# Substitutions in a minibinder against a DUF6883 domain-containing protein

The target was a DUF6883 domain-containing protein from Rhodopila globiformis, or possibly one domain of it: MSLMPGAQNAQVDPRKLKYLVTSGKARFFTDHGFHPNREMEWIAALRWHPQLNHIEAVYQTVHGVKYTVRCSLPSPDGRNPCAFTVWMVDAGQSVPRFVTGYAGPPRNNVPLSP

The starting design was an 86-residue minibinder: MKKELKEAILNSGSDFDPGLTIYLFLEPLGLVPALAKFFKKYPEFDRMIDKVEITGSREEAEKFVDSEIFDKFVKEMEEEYKKLNQ

In silico complex, binder last:
């Protein structure tokens, strides 16, 4: 029940937003006032997410550690919906980078497997 | 196209990030609209990508690139690319 290590330094590649807009994940964000043309606002919210919420799960990989984070995402519409975000800290690095994100409740979620 | 995309996904090195890898592969080819249509038509494609991205598992990445839906995806992208370059 702790924050992601390095959460205060988390980074979001703007190209990830372009992927999200292309995918089915974008609707969750745009329904809450995020817009592709205001990507700095979107990036800022994503960077806040792991600073405001505890780690849900940790996955060890050959190239580093992935962290999942859930719930409240600061949003332009002020409703601050539950989001699920995934972050990666590459081996030998300390700066988490954004991997993906989508609605935190059962909507469009990948099932968490046992 | 299939070989190159499989190699890009499996040999990305650090995180098996098929979503971004696919986007970056298709974007210079003008295929982002086709990708968007494929995501709408086959929601399971996006779910398989999510599973790879969440777990970081080479096994899940291999399942994805060896799947029937991945083969169908590549065929549709190749067909669309030919239309754009006629």
């Amino acid at each position: 029940m702790s924050l992601m290590p390095g959460a205060q330094n988390a980074q979001v590649d703007p190209r990830k937003l372009k992927y999200l807009v292309t995918s089915g994940k974008a609707r969750f964000f745009t329904d809450h006032g995020f817009h592709p043309n205001r990507e700095m606002e979107w990036i800022a919210a994503l960077r806040w997410h792991p600073q405001l919420n505890h780690i849900e799960a940790v996955y060890q990989t050959v190239h580093g550690v992935k962290y999942t984070v859930r719930c409240s995402l600061p949003s332009p519409d002020g409703r601050n919906p539950c989001a699920f975000t995934v972050w990666m800290v590459d081996a030998g690095q300390s700066v988490p980078r954004f991997v993906t994100g989508y609605a935190g409740p059962p909507r469009n979620n990948v099932p968490l497997s046992p | 196209m299939k070989k190159e995309l499989k190699e890009a996904i499996l040999n990305s090195g650090s995180d098996f990030d098929p979503g971004l890898t696919i986007y970056l592969f298709l974007e210079p080819l003008g295929l982002v609209p086709a990708l968007a249509k494929f995501f709408k038509k086959y929601p399971e494609f996006d779910r398989m990508i999510d599973k790879v991205e969440i777990t970081g598992s080479r096994e899940e990445a291999e399942k994805f690139v060896d799947s029937e839906i991945f083969d169908k995806f590549v065929k549709e992208m190749e067909e669309e690319y030919k239309k754009l370059n006629q």

The site had two neighbouring surfaces. On the helical side, the target's Tyr19 and Thr22 lay among the positive charges of Arg15, Lys16, Lys18 and Lys25. Its strands offered hydrophobic side chains, including Phe84, Met88, Val99 and Tyr102, alongside Lys66 and Arg97, with His63 on a nearby loop.

Every structure and every change in binding that we will discuss was computed, and none was measured. Each variant was made from the running best and compared with it.

## S14D, G19D and R47L

We began with S14D, G19D and R47L, which together gave a large predicted loss. The binder's loop residue Ser14 had rested against target His63 and hydrogen-bonded to Arg97, while binder Gly19 and Arg47 had only grazed the target. The variant could not be placed reliably, so no single substitution could be blamed.

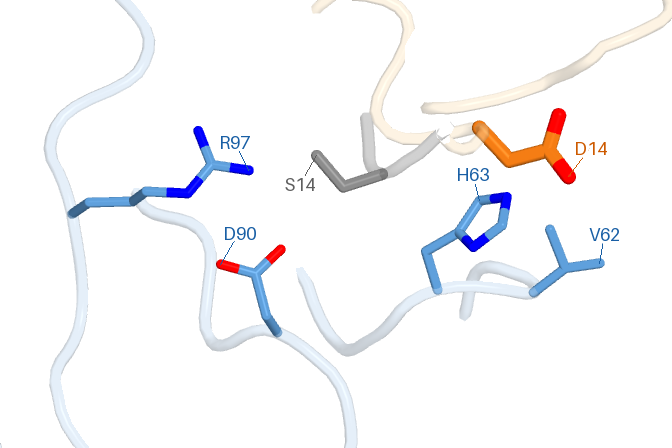
S14D laid onto the earlier pose near target His63, Asp90 and Arg97, with the old side chain gray, the new one orange and target residues blue. Dashes in these pictures mark polar contacts in a single prediction; some don't hold up in repeat predictions, and the text doesn't count them.

## G13F

G13F was predicted to be tolerated, without benefit. Glycine in this binder loop had brushed target His63, and phenylalanine made a backbone hydrogen bond to it. Elsewhere, binder Glu53 gained a hydrogen bond to target Thr100. The ring itself apparently found little to do, and the starting design stayed.

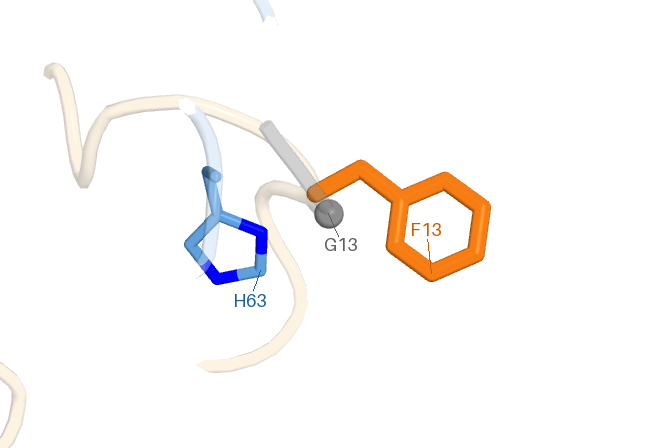
G13F beside target His63.

## D46E

With D46E, predicted binding was essentially unchanged. In the binder's fourth helix, Asp46 had hydrogen-bonded to target Tyr19 and formed a salt bridge with Lys25. The longer glutamate kept that bridge and bonded instead to target Ser23 and the backbone of Gly24. This seemed an even trade, and aspartate remained.

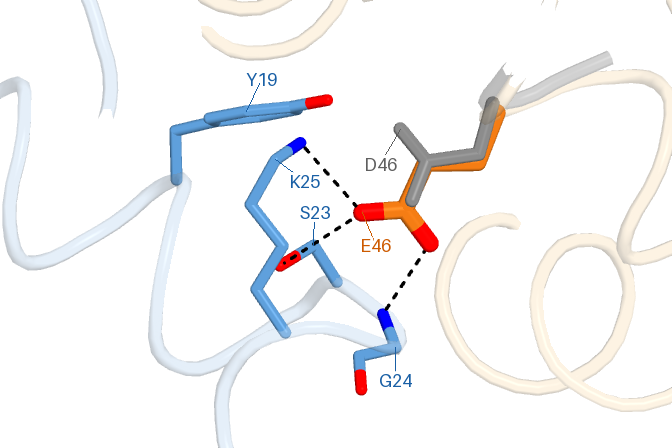
D46E among target Tyr19, Ser23, Gly24 and Lys25.

## D50N

D50N, one turn further along, brought a predicted gain and entered the running best. Aspartate had formed a salt bridge with target Lys25 and leaned on Tyr102. Asparagine held Lys25 through a hydrogen bond, while binder Glu53 gained one to target Thr100. Because binder Asp46 already paired with that lysine, a neutral amide may have served better than a second acid, which is costlier to strip of water.

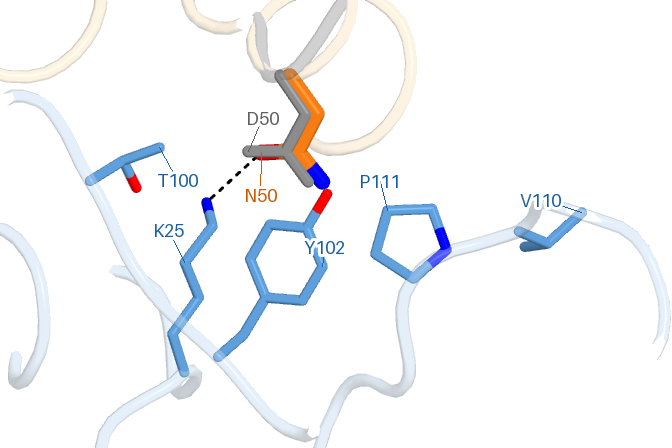
D50N with target Lys25, Thr100 and Tyr102.

## F39Q

F39Q was predicted to be severely damaging and was dropped. From the binder's third helix, Phe39 had covered target Tyr19, Thr22 and Ser23, whereas glutamine reached only Ser23. Binder Leu35 also lost target Thr22, and the salt bridge to target Lys25 passed from binder Asp46 to Glu53. The broad hydrophobic ring probably seated this region in a way that a flexible polar chain could not.

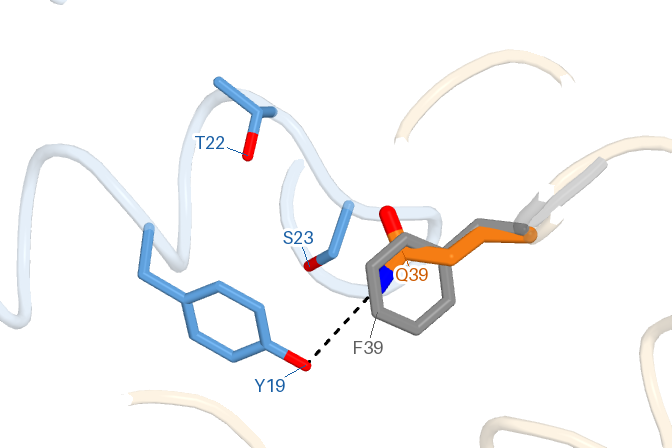
F39Q facing target Tyr19, Thr22 and Ser23.

## A36K, I54V and G56Y

Together, A36K, I54V and G56Y were predicted to be advantageous, and all were carried forward. Binder position 36 stayed at the fringe of the interface. In the fourth helix, Ile54 had touched target Tyr59 and Phe84, while the smaller valine sat against Phe84 and Tyr102. In the following loop, Tyr56 spread across target Thr61, His63 and Lys66, where glycine had made scant contact. This variant alone could not apportion the credit.

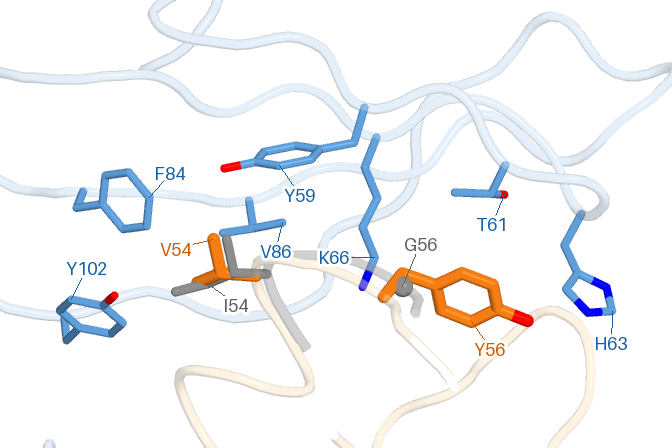
I54V and G56Y near target Tyr59, Thr61, His63, Lys66, Phe84 and Tyr102.

## Y56V

A predicted loss followed Y56V, so tyrosine stayed. Valine kept contact with target Lys66 but gave up Thr61 and His63, and binder Val54 came away from target Phe84. Valine branches close to the backbone, so it may have constrained the loop awkwardly and disturbed the packing nearby.

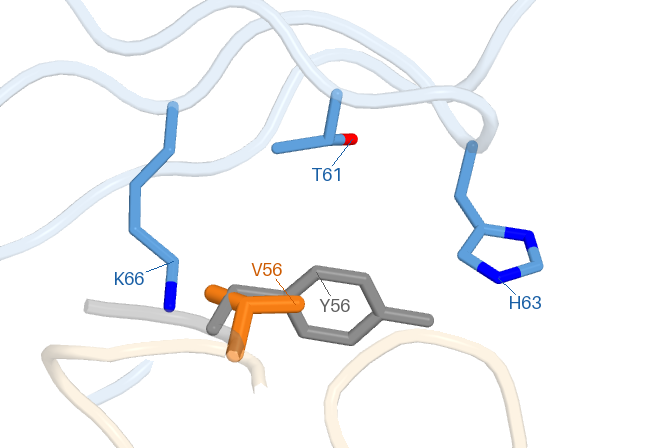
Y56V beside target Thr61, His63 and Lys66.

## V54I

The reversal V54I was predicted to be damaging. Like valine, isoleucine lay against target Phe84 and Tyr102, and it even added a backbone hydrogen bond to Lys66, so the contacts did not explain the loss. The comparison did isolate a preference for Val54, which was retained, perhaps reflecting limited room beside the aromatic rings.

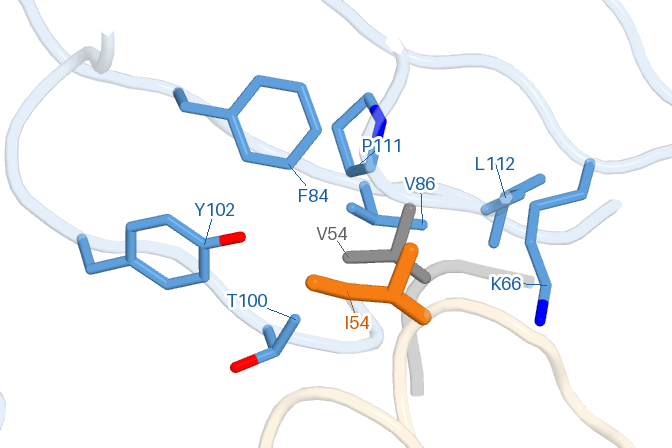
V54I with target Lys66, Phe84 and Tyr102.

## L20A, K36R and V52I

The variant with L20A, K36R and V52I suffered a large predicted loss and was discarded. Leu20, in the binder's second helix, had lain along target Arg15 and Lys16, but alanine reached only Lys16. Binder Asp46 also lost touch with target Gly24, while binder positions 36 and 52 remained marginal. Arginine and lysine have hydrocarbon stems that leucine can cover, making L20A the likeliest cause, although it was not tested alone.

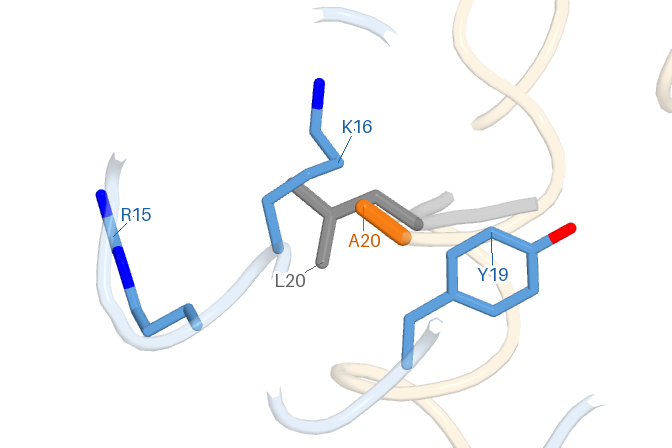
L20A near target Arg15, Lys16 and Tyr19.

## G19A, L24E and V54L

Combining G19A, L24E and V54L was predicted to be highly damaging, and the running best stood. Binder Gly19 had skimmed target Tyr19, Leu24 had rested on target Arg15, and Val54 on target Phe84 and Tyr102. No dependable arrangement emerged for the variant. Crowding and lost hydrophobic contact were both plausible, but could not be separated.

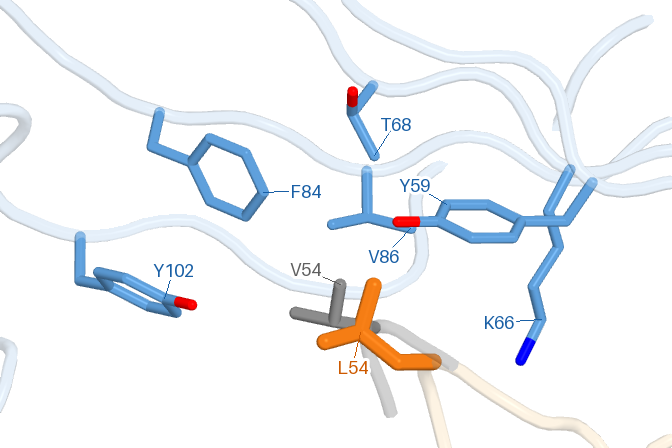
V54L among target Tyr59, Lys66, Phe84 and Tyr102.

## L35M

L35M produced a large predicted loss and was not kept. Leucine in the binder's third helix had touched target Thr22. Methionine reached Tyr19 as well, but binder Leu24 lost its contact with target Arg15. The longer chain may have shifted the neighbouring helix, though the contacts hardly accounted for so large an effect.

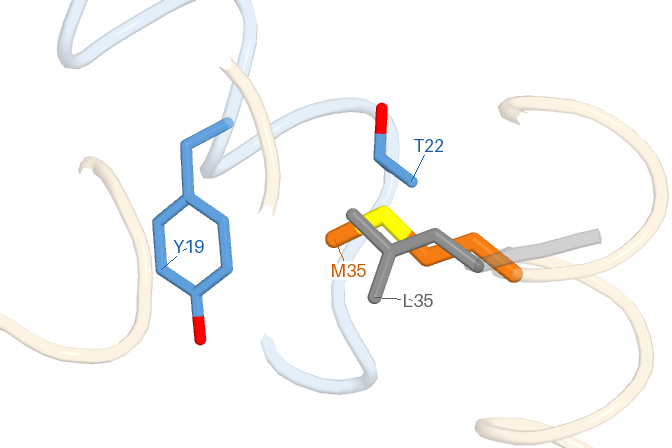
L35M facing target Tyr19 and Thr22.

## D15R, F16E and P18V

A predicted gain came from D15R, F16E and P18V, which made the new running best. In the binder's loop, Asp15 had paired with target Arg97; arginine paired with target Asp90 instead, while binder Ser14 lost its hydrogen bond to that aspartate. Binder Phe16 had lacked a steady partner, but glutamate lay against target Arg97, albeit near the like charge of Asp90. Binder position 18 made no lasting contact either way. The rearranged charges may have suited the site, but no substitution was isolated.

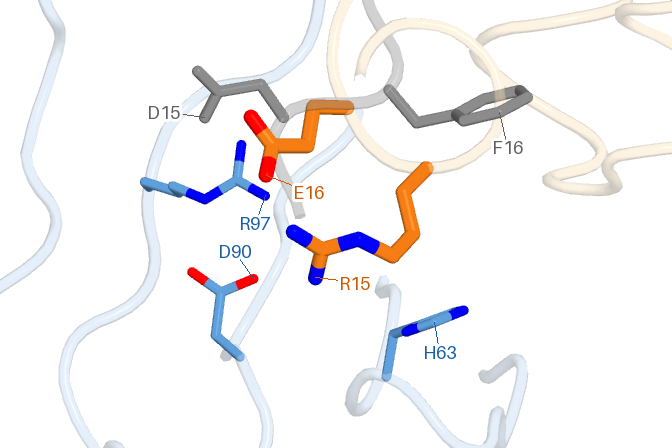
D15R and F16E near target His63, Asp90 and Arg97, with the old binder laid onto the new pose.

## L35F, K37E and V65L

L35F, K37E and V65L were predicted to be tolerated, leaving the running best unchanged. Binder Phe35 added target Tyr19 to leucine's contact with Thr22, and the other substituted positions stayed off the interface. Binder Val54 exchanged packing against target Phe84 for a backbone hydrogen bond to Lys66, and binder Tyr56 lost target Thr61. These shifts may have cancelled out.

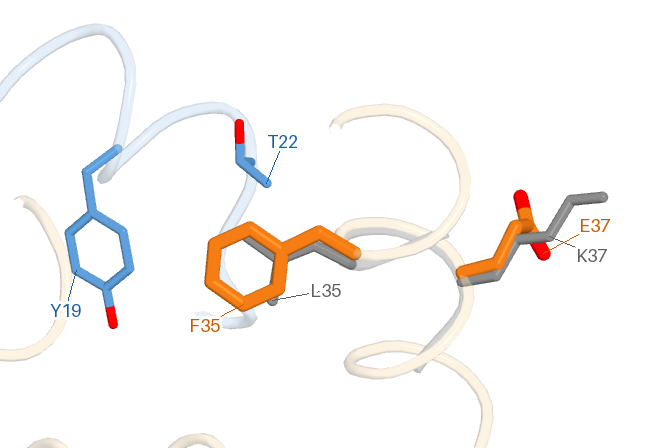
L35F and K37E with target Tyr19 and Thr22.

## L24G

For L24G, the result was a predicted loss, and leucine stayed. Binder Leu24 had leaned on target Arg15, whereas glycine held no steady contact. Removing the side chain probably cost hydrophobic packing, and glycine may also have loosened the second helix.

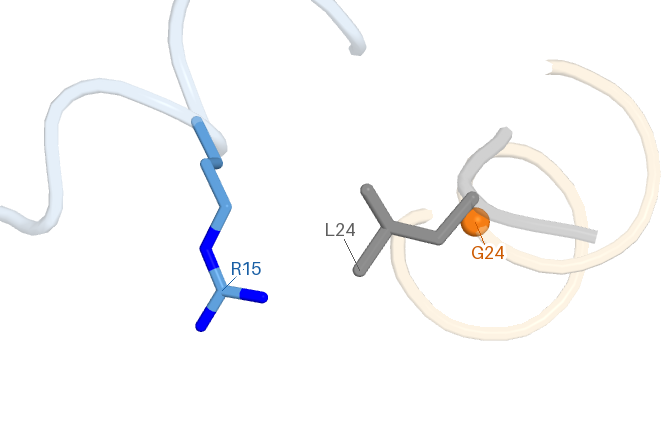
L24G beside target Arg15.

## E27D, L35F and S57T

The set E27D, L35F and S57T was predicted to be neutral and was not adopted. Binder Phe35 again reached target Tyr19 as well as Thr22, while binder positions 27 and 57 had no steady partners. Binder Glu16 gained packing and a salt bridge with target Lys66, but Tyr56 slipped off target Thr61 and His63. Once more, new contacts appeared to be offset elsewhere.

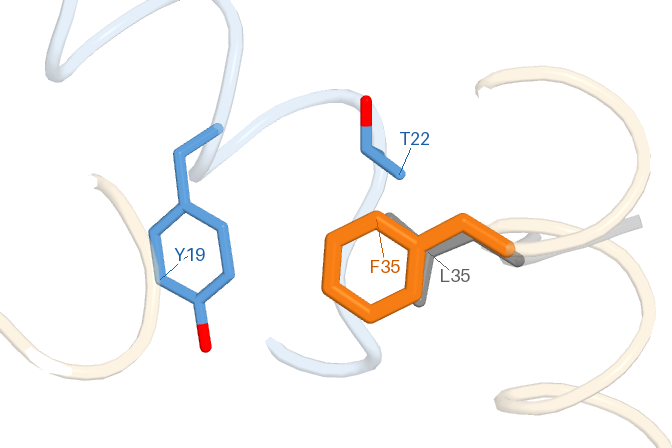
L35F against target Tyr19 and Thr22.

## Y56G

Y56G was predicted to be advantageous and joined the running best. Tyrosine had covered target Thr61 and His63, hydrogen-bonding to the latter, whereas glycine merely brushed Lys66. Binder Glu53 also lost target Thr100. However, binder Glu16 gained a backbone hydrogen bond to target Lys16, plus packing and a salt bridge with Lys66. With Glu16 now present, flexible glycine may have allowed a fit worth more than the ring's contacts.

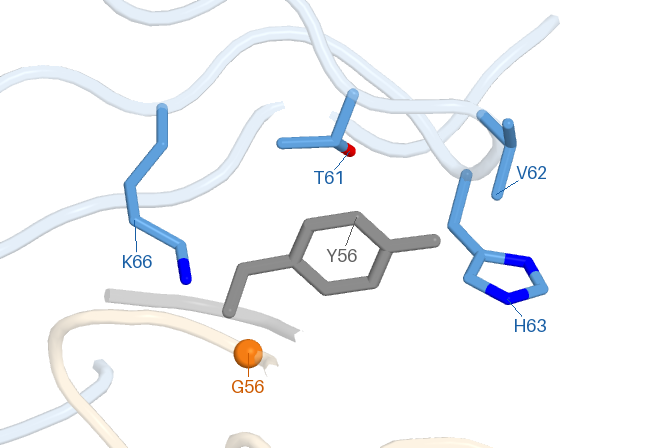
Y56G near target Thr61, His63 and Lys66.

## E16L, D17N and L20M

E16L, D17N and L20M together led to a predicted loss and were set aside. Binder Leu16 kept the backbone bond to target Lys16 and contact with Met88 and Val99, but lost Lys66. Binder Asp17 had formed salt bridges with target Lys16 and Arg97; asparagine only touched and hydrogen-bonded to Lys16. Binder Met20 retained leucine's partners, and a backbone bond to target Lys66 moved from binder Glu53 to Thr55. Removing acids from this positive patch was the likely cause, though methionine could have contributed.

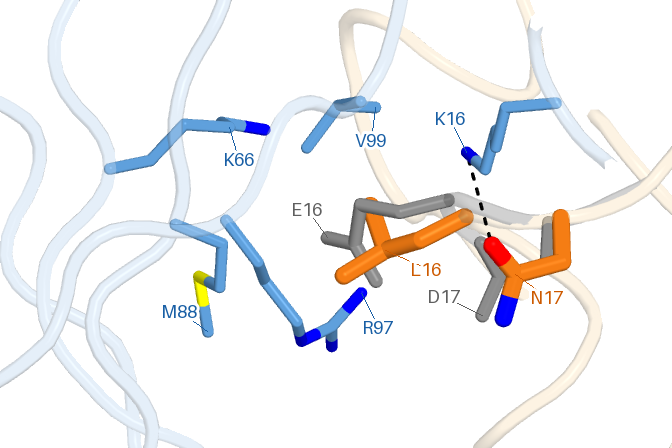
E16L and D17N among target Lys16, Lys66, Met88, Arg97 and Val99.

## D15R, F16E, P18V, A36K, D50N and I54V together

The overall best design carried these substitutions and showed a large predicted gain over the start, with a confidently modelled interface: MKKELKEAILNSGSREDVGLTIYLFLEPLGLVPALKKFFKKYPEFDRMINKVEVTGSREEAEKFVDSEIFDKFVKEMEEEYKKLNQ

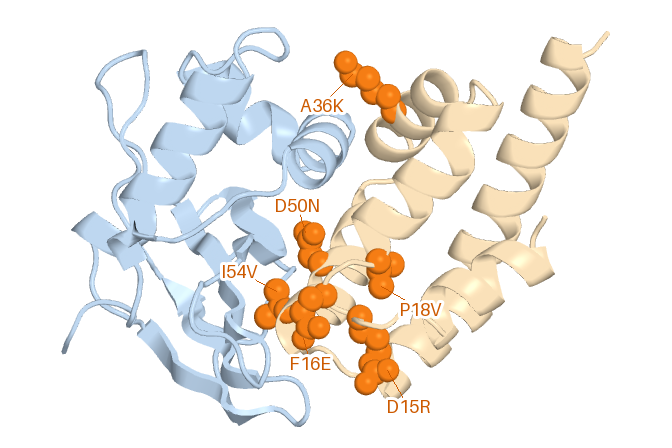
The whole final complex, with the target pale blue, the binder pale orange and side chains that differ from the start as orange spheres.

So what did this target want from a binder? The predictions favored hydrophobic cover for its helical side: binder Leu20 and Leu24 along target Arg15, Leu35 on target Thr22, and aromatic Phe39 across target Tyr19, Thr22 and Ser23. Binder Tyr23 shared that surface but was never varied.

Around that cover, they favored acids at binder positions 16 and 17, facing target Lys16, Lys66 and Arg97. Target Lys25 was best met by either acid at binder position 46 and a neutral amide at 50. Near the target's strands, compact residues were preferred: valine at binder position 54 and, once Glu16 was present, glycine at 56.

The predictions argued against glutamine at binder position 39, methionine at 35, glycine at 24 and valine at 56. Less certainly, because those substitutions came in groups, they also discouraged shortening Leu20 or removing the charges at 16 and 17.